# Designing a minibinder for a bacterial phosphodiesterase

The target is bacterial putative glycerophosphoryl diester phosphodiesterase 1.

Target sequence: MRMTLRPWIACLLLAWSVVPQSNRASAEDKSPAKPSGPIILAHRGGAYEFEENTLEGFRACYERGIRGFETDVRMTKDGVLVILHDDSLDRTHNATGAVEQKTAAELKEVTTKKGQKLLFFDEFLGYFADKPGVYIELEMKTRTKTLYPDDRIDDYCRKLHSAAEARKAAGSTYVYSSFDERPLKAMHALDAKAPLSLIASKPCSADFIERAKAVGADRIACQLNGTSRAAVLEARKNGLLVNGWPGRSVQDYYLALGLGIEVHCTDIPTVIQAAKEKLPE

Starting minibinder: MYPYEDITKEELDELVEKGEAKVVSSKYKSDGKSNEIFRVVGTDIFYVLSPSTGEVYNLSEYSEMLKDL

Computed backbone of the complex, before any changes:
Amino acid sequence: MRMTLRPWIACLLLAWSVVPQSNRASAEDKSPAKPSGPIILAHRGGAYEFEENTLEGFRACYERGIRGFETDVRMTKDGVLVILHDDSLDRTHNATGAVEQKTAAELKEVTTKKGQKLLFFDEFLGYFADKPGVYIELEMKTRTKTLYPDDRIDDYCRKLHSAAEARKAAGSTYVYSSFDERPLKAMHALDAKAPLSLIASKPCSADFIERAKAVGADRIACQLNGTSRAAVLEARKNGLLVNGWPGRSVQDYYLALGLGIEVHCTDIPTVIQAAKEKLPE
Amino acid sequence: MYPYEDITKEELDELVEKGEAKVVSSKYKSDGKSNEIFRVVGTDIFYVLSPSTGEVYNLSEYSEMLKDL
Repeated sequence: MRMTLRPWIACLLLAWSVVPQSNRASAEDKSPAKPSGPIILAHRGGAYEFEENTLEGFRACYERGIRGFETDVRMTKDGVLVILHDDSLDRTHNATGAVEQKTAAELKEVTTKKGQKLLFFDEFLGYFADKPGVYIELEMKTRTKTLYPDDRIDDYCRKLHSAAEARKAAGSTYVYSSFDERPLKAMHALDAKAPLSLIASKPCSADFIERAKAVGADRIACQLNGTSRAAVLEARKNGLLVNGWPGRSVQDYYLALGLGIEVHCTDIPTVIQAAKEKLPE
Repeated sequence: MYPYEDITKEELDELVEKGEAKVVSSKYKSDGKSNEIFRVVGTDIFYVLSPSTGEVYNLSEYSEMLKDL
């Protein structure tokens, strides 16, 4: 017996701790499940390995075997979706200010600090349109109410949902995620089957699980620090998949493995992929 | 002698104190500690410690990834 529980501890803990890795390989029936670990999600296209949120970064990750990606979606003054994390262009691009206060035409010549194009969402979708079986989390960056007043949320969600679903390749999964509950609720009302993730800068907890359920999410994205295995198991009992972040080291990935979470958002995806490729299929 | 199941932090600390397990991977953070990976000396048994929860998880099913650490 390779996975032997301590006999008397197992009797007390079976309710919530040392269940043989529930979504992992088990001896049940003909299930082919070997533990493969969480889906590796390239945070902004691998922000510690490539210039963040660039087509070149997404391409470089894909060519290195990465099949999970995370990016950030904002909308211009005139309703065009672009890829950008911050409330402004200042940190990452050779321009200043908020894309929400500019037209797509005004952004046409904007480049990153290293000279790559500001990435428009249509170009991002175009790259993945012929790549089946990818897992993509699209973070709805609507949190700043002066940039996204309540009356802008429905239009943002309709445009995002329409564009993403029209271009989604066969077998691919597009998840709509946010710190902001408004677009999650709007997206759920628009498409009850849309995969949704609630993000918070805190560990998994009972309150976090209840908030996620209240907005119609089927996923949560929580901090690895402070998240217990018991909390992960509770999320799973509630039908929620867990994404654990940040991922900035291989040790963060090893913790994600120990926790048994389903998704790990990391800034070093290709380093993690290389380590993962040592595992038997 | 080797546990093939999770252990407590107290049990891990005891193994380390006796020289029966050692840190094989860690990453310094500005606050002093990060997640640490331990190996039971002379075996393919591995643990990861979460310093924020004090939980210790058995990673030995991933030994093919870890044994070159």

All structures and binding effects described here are computed predictions, not measurements.

## Binder loops and the fourth strand

Q: What verdict would you give tyrosine in place of the binder's Ser60?

A: Unfavourable; predicted binding falls far below that of the starting design. This loop serine has no steady contact with the target, and the variant cannot be placed reliably. The contacts do not explain the loss.

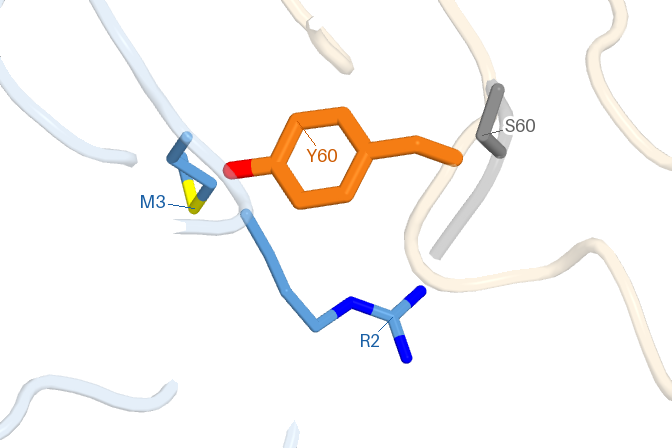
Tyrosine (orange) in place of Ser60 (gray), overlaid on the earlier pose, with target Arg2 and Met3 (blue). The close-ups each come from a single predicted structure, whose polar contacts are dashed; the text goes by what most predictions agree on, which may be fewer bonds.

Q: Does threonine in place of the binder's Glu55 leave affinity intact?

A: No, predicted affinity drops sharply. From the fourth strand, glutamate rests against target Ser228 and hydrogen-bonds to the backbone of target Arg229. With threonine no dependable complex emerges, perhaps because it is too short to make that bond.

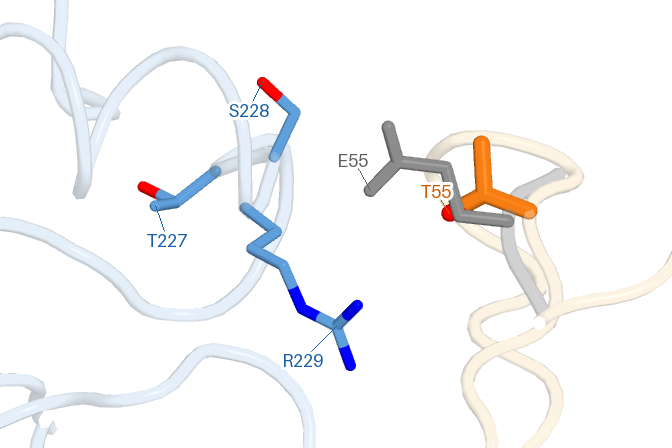
Threonine in place of Glu55, with target Thr227, Ser228 and Arg229.

Q: Is leucine in place of the binder's Ser52 a help, a hindrance or neither?

A: Neither, really; predicted binding is about the same, so serine stays. This loop serine touches target Asn225 and hydrogen-bonds to the backbone of target Gly226. Leucine touches both without the bond, suggesting that the bond is dispensable.

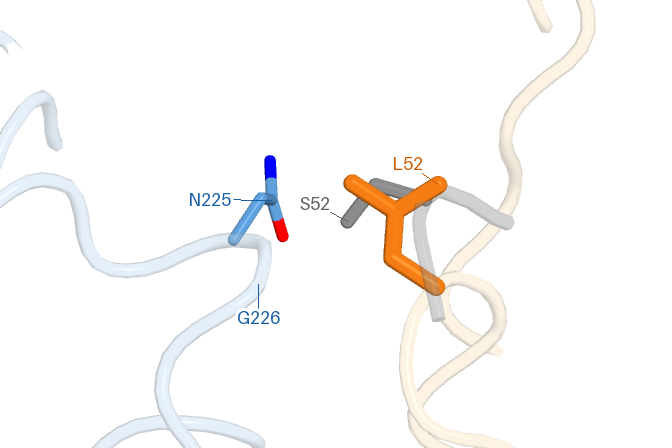
Leucine in place of Ser52, with target Asn225 and Gly226.

## Facing the target helix around Leu257

Q: What does aspartate in place of the binder's Tyr57 do to target engagement?

A: Engagement is predicted to be much weaker. The tyrosine, on the fourth strand, lies against target Arg229, Leu255, Gly258 and Leu259. Aspartate leaves the binding mode uncertain, probably because a small, charged group cannot cover this largely nonpolar patch.

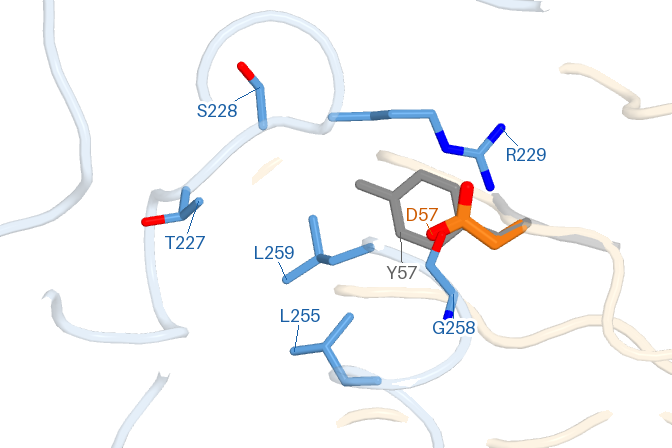
Aspartate in place of Tyr57, overlaid on the earlier pose, with target Arg229, Leu255, Gly258 and Leu259.

Q: How would you judge tyrosine in place of the binder's Met65?

A: Unfavourable; modelled binding goes down steeply. From the binder's second helix, methionine nestles among target Tyr253, Tyr254, Leu257, Ala275 and Leu279. The variant finds no convincing fit, and a rigid ring may be too bulky here.

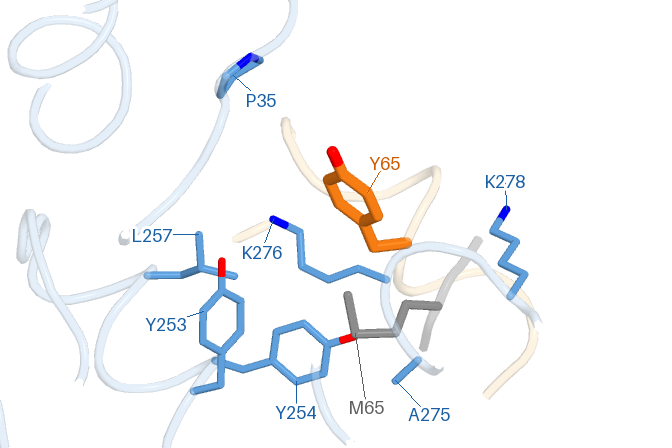
Tyrosine in place of Met65, with target Tyr253, Tyr254, Leu257 and Ala275.

Q: Is affinity unchanged with tyrosine in place of the binder's Leu59?

A: No, computed affinity drops greatly. This loop leucine makes hydrophobic contact with target Tyr254 and Leu257. With tyrosine the binder's placement becomes unreliable, possibly because the larger side chain disturbs that packing.

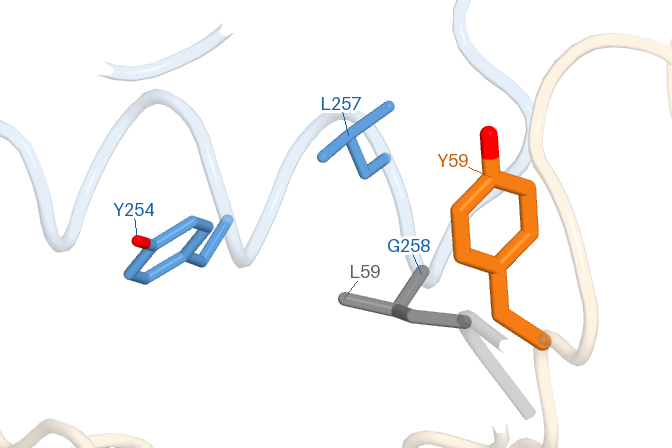
Tyrosine in place of Leu59, with target Tyr254, Leu257 and Gly258.

## Around target Gln251

Q: Would you call asparagine in place of the binder's Lys27 a help, a hindrance or neither?

A: A help; predicted binding improves, and this becomes the best design so far. The loop lysine touches target Ser249 and Gln251, whereas asparagine keeps only Gln251. Elsewhere, binder Ile37 gains contact with target Gln251, and binder Val48 with target Leu255. A shorter, uncharged side chain may let these strands settle closer.

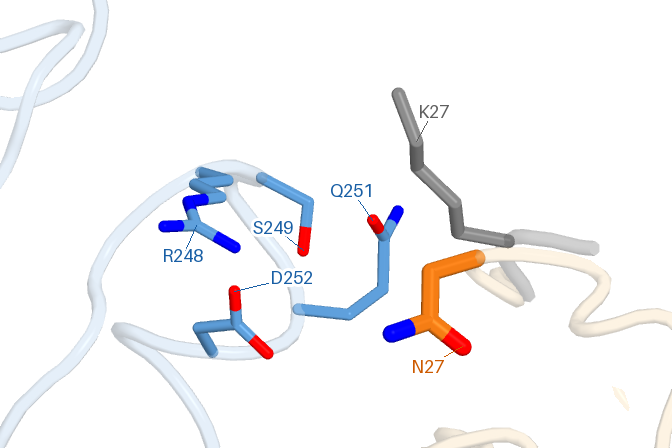
Asparagine in place of Lys27, with target Arg248, Ser249, Gln251 and Asp252.

Q: With Asn27 carried forward, what do you expect from isoleucine in place of the binder's Asn35?

A: Much stronger predicted engagement, making this the best design so far. The loop asparagine touches target Gln251 and Leu255 and hydrogen-bonds to target Asp252. Isoleucine gives up the bond and leans on each of these residues, while binder Val48 loses its contact with target Leu255. Compact hydrophobic packing seems to be worth more here than the polar bond.

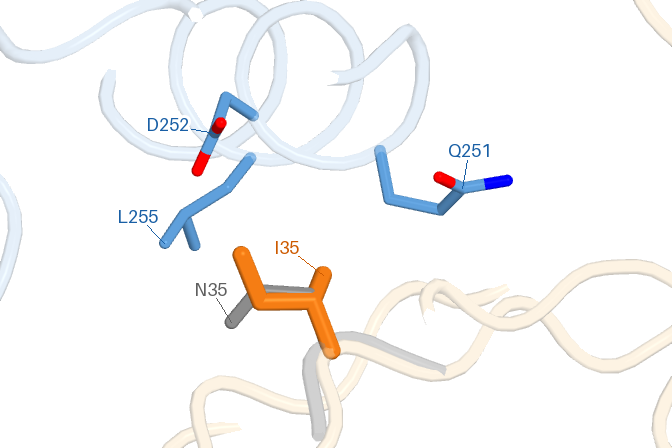
Isoleucine in place of Asn35, with target Gln251, Asp252 and Leu255.

## The target loop from Asn225 to Ser228

Q: Now that the binder carries Asn27 and Ile35, what is your verdict on threonine in place of its Ser52?

A: Neutral; predicted binding is essentially flat, and serine is kept. Threonine preserves the contact with target Asn225 and the hydrogen bond to the backbone of target Gly226. It lacks the bond serine now makes to Asn225, apparently at little cost.

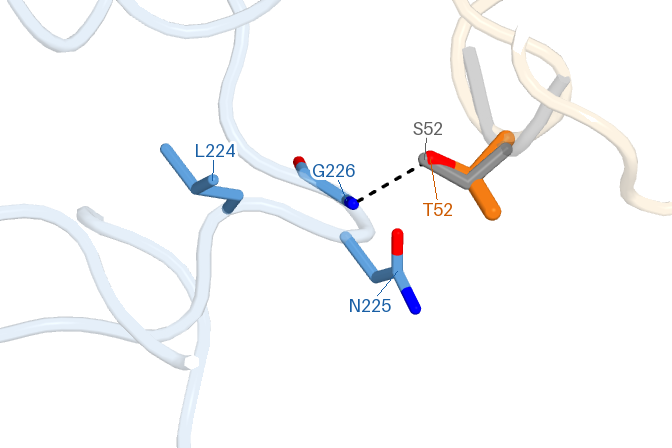
Threonine in place of Ser52, with target Leu224, Asn225 and Gly226.

Q: Does tyrosine in place of the binder's Glu55 leave affinity as it is?

A: No, predicted affinity drops. Tyrosine still touches target Ser228 but loses the bond to the backbone of target Arg229. The binder shifts, and its Val48 again meets target Leu255. Together with the threonine trial at this position, this suggests that glutamate's hydrogen bond matters.

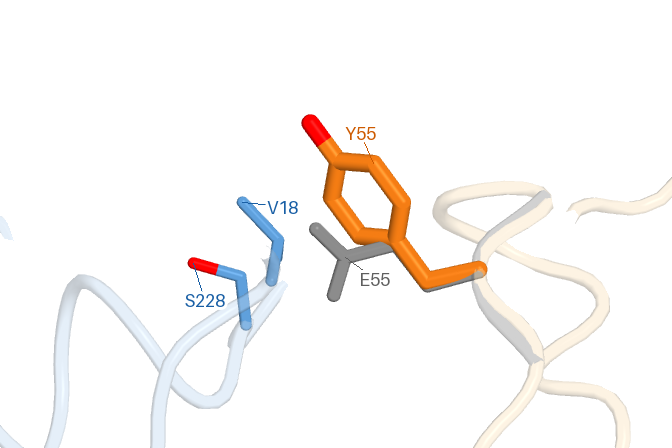
Tyrosine in place of Glu55, with the earlier binder overlaid on the new pose and target Val18 and Ser228 drawn.

## Between target Tyr253 and Leu279

Q: Does methionine in place of the binder's Tyr62 help, hinder or do neither?

A: It is predicted to be a major hindrance. The loop tyrosine spans target Pro35, Leu257 and Leu279, while methionine reaches only Leu257. New contacts from binder Glu64 to target Leu279 and from binder Met65 to target Lys276 do not compensate. Bridging this patch probably takes a broad ring.

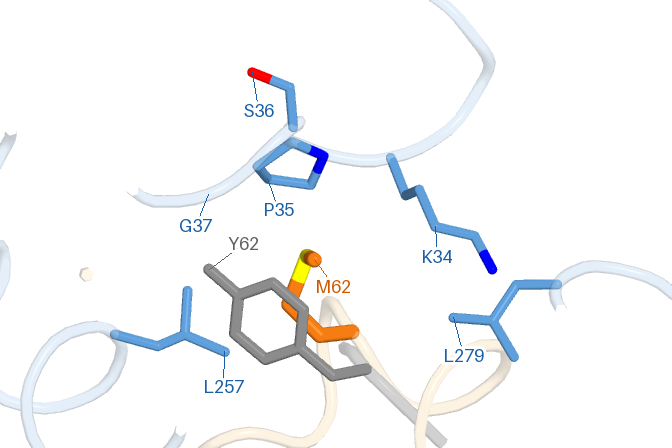
Methionine in place of Tyr62, with target Pro35, Leu257 and Leu279.

Q: What consequence do you predict for glutamate in place of the binder's Met65?

A: Weaker engagement is expected. In the best design so far, methionine contacts target Tyr253, Tyr254, Ala275 and Leu279. Glutamate keeps only Tyr253, adding a hydrogen bond to it and a contact with target Lys276. Binder Leu59, Tyr62 and Glu64 also lose contacts. A charge seems ill suited to this mostly hydrophobic site.

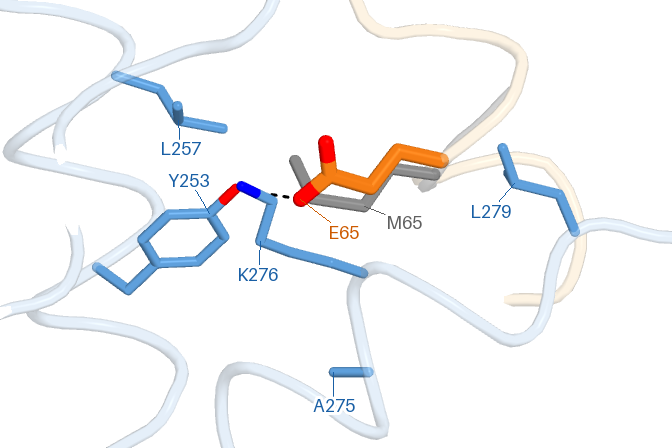
Glutamate in place of Met65, with the earlier binder overlaid on the new pose and target Tyr253, Ala275, Lys276 and Leu279 drawn.

## Binder loops along target Gln251 to Gly258

Q: How would you rate tyrosine in place of the binder's Ile35?

A: Unfavourable; computed binding falls a long way. Isoleucine fits against target Gln251, Asp252 and Leu255, whereas tyrosine yields no trustworthy arrangement. The ring may be too large for the space.

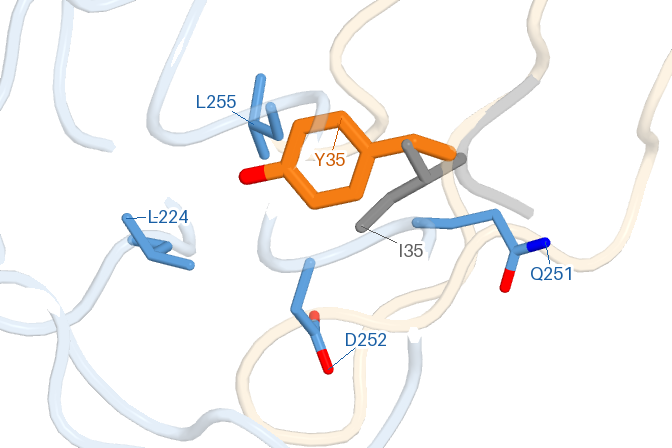
Tyrosine in place of Ile35, overlaid on the earlier pose, with target Gln251, Asp252 and Leu255.

Q: Does affinity stay the same with leucine in place of the binder's Tyr62?

A: No, modelled affinity drops sharply. Leucine retains target Leu257 and Leu279 but loses target Pro35, and the binder moves. Methionine also misses Pro35, so hydrophobicity without tyrosine's reach appears insufficient.

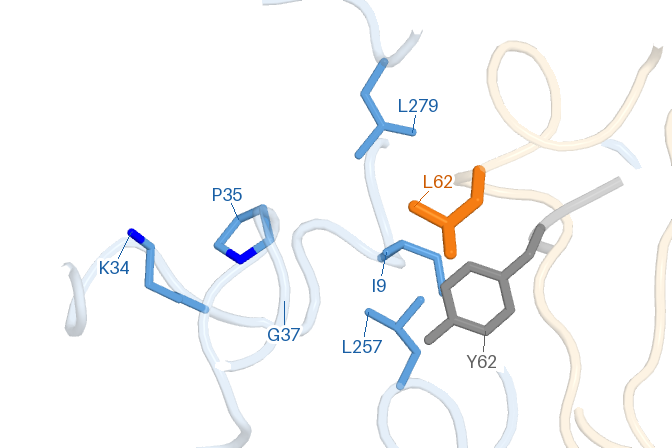
Leucine in place of Tyr62, with target Pro35, Leu257 and Leu279.

Q: What about glutamine in place of the binder's Ile35: a help, a hindrance or neither?

A: A large hindrance to predicted binding. Glutamine still touches target Gln251 and Leu255 but trades packing against target Asp252 for a hydrogen bond, echoing the original asparagine. A new bond from binder Asn27 to target Ser249 does not offset the loss. This again suggests that position 35 prefers a compact nonpolar side chain.

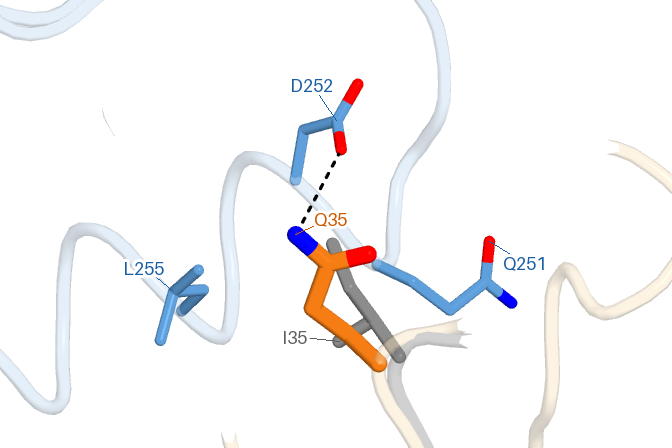
Glutamine in place of Ile35, with target Gln251, Asp252 and Leu255.

Q: How does engagement respond to phenylalanine in place of the binder's Leu59?

A: It is predicted to weaken greatly. Phenylalanine keeps leucine's contacts with target Tyr254 and Leu257 and adds target Gly258, but the binder changes position. Since tyrosine also fares badly here, aromatic bulk is a likelier cause than tyrosine's hydroxyl.

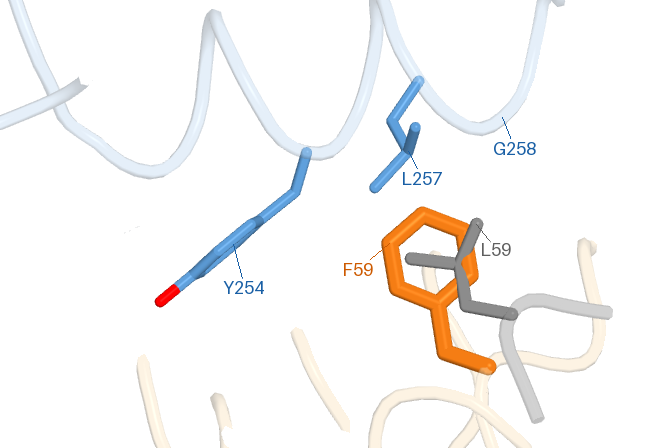
Phenylalanine in place of Leu59, with target Tyr254, Leu257 and Gly258.

## The whole interface

The best design overall carries asparagine in place of Lys27 and isoleucine in place of Asn35. Its interface is modelled with confidence, and its predicted binding is far better than the starting design's.

Final sequence: MYPYEDITKEELDELVEKGEAKVVSSNYKSDGKSIEIFRVVGTDIFYVLSPSTGEVYNLSEYSEMLKDL

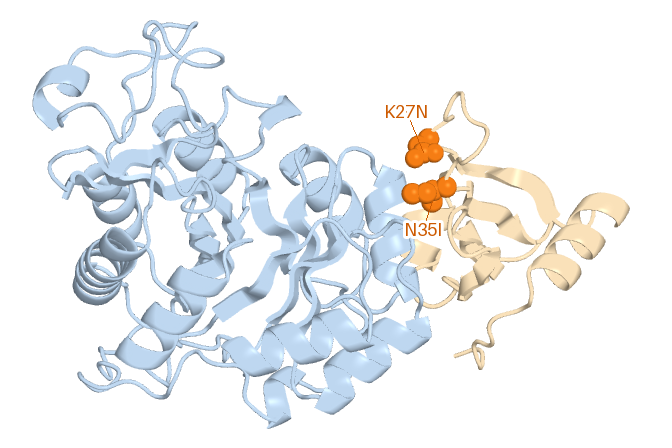
The final complex, with the target pale blue, the binder pale orange and the substituted side chains, Asn27 and Ile35, as orange spheres.

The predictions favour a binder that covers the target helix from Gln251 to Leu259 with closely fitting, mostly hydrophobic side chains. On the binder, that means compact isoleucine at 35, leucine at 59, flexible methionine at 65 and broad tyrosine rings at 57 and 62. Among its polar positions, they favour asparagine over lysine at 27, and glutamate at 55 to reach the backbone of target Arg229. Binder position 52 accepts serine, threonine or leucine about equally.

They disfavour aromatic substitutions at binder positions 35, 55, 59 and 65, acidic ones at 57 and 65, amides at 35, threonine at 55 and removal of the ring at 62. In these models, an added hydrogen bond does not make up for lost hydrophobic fit.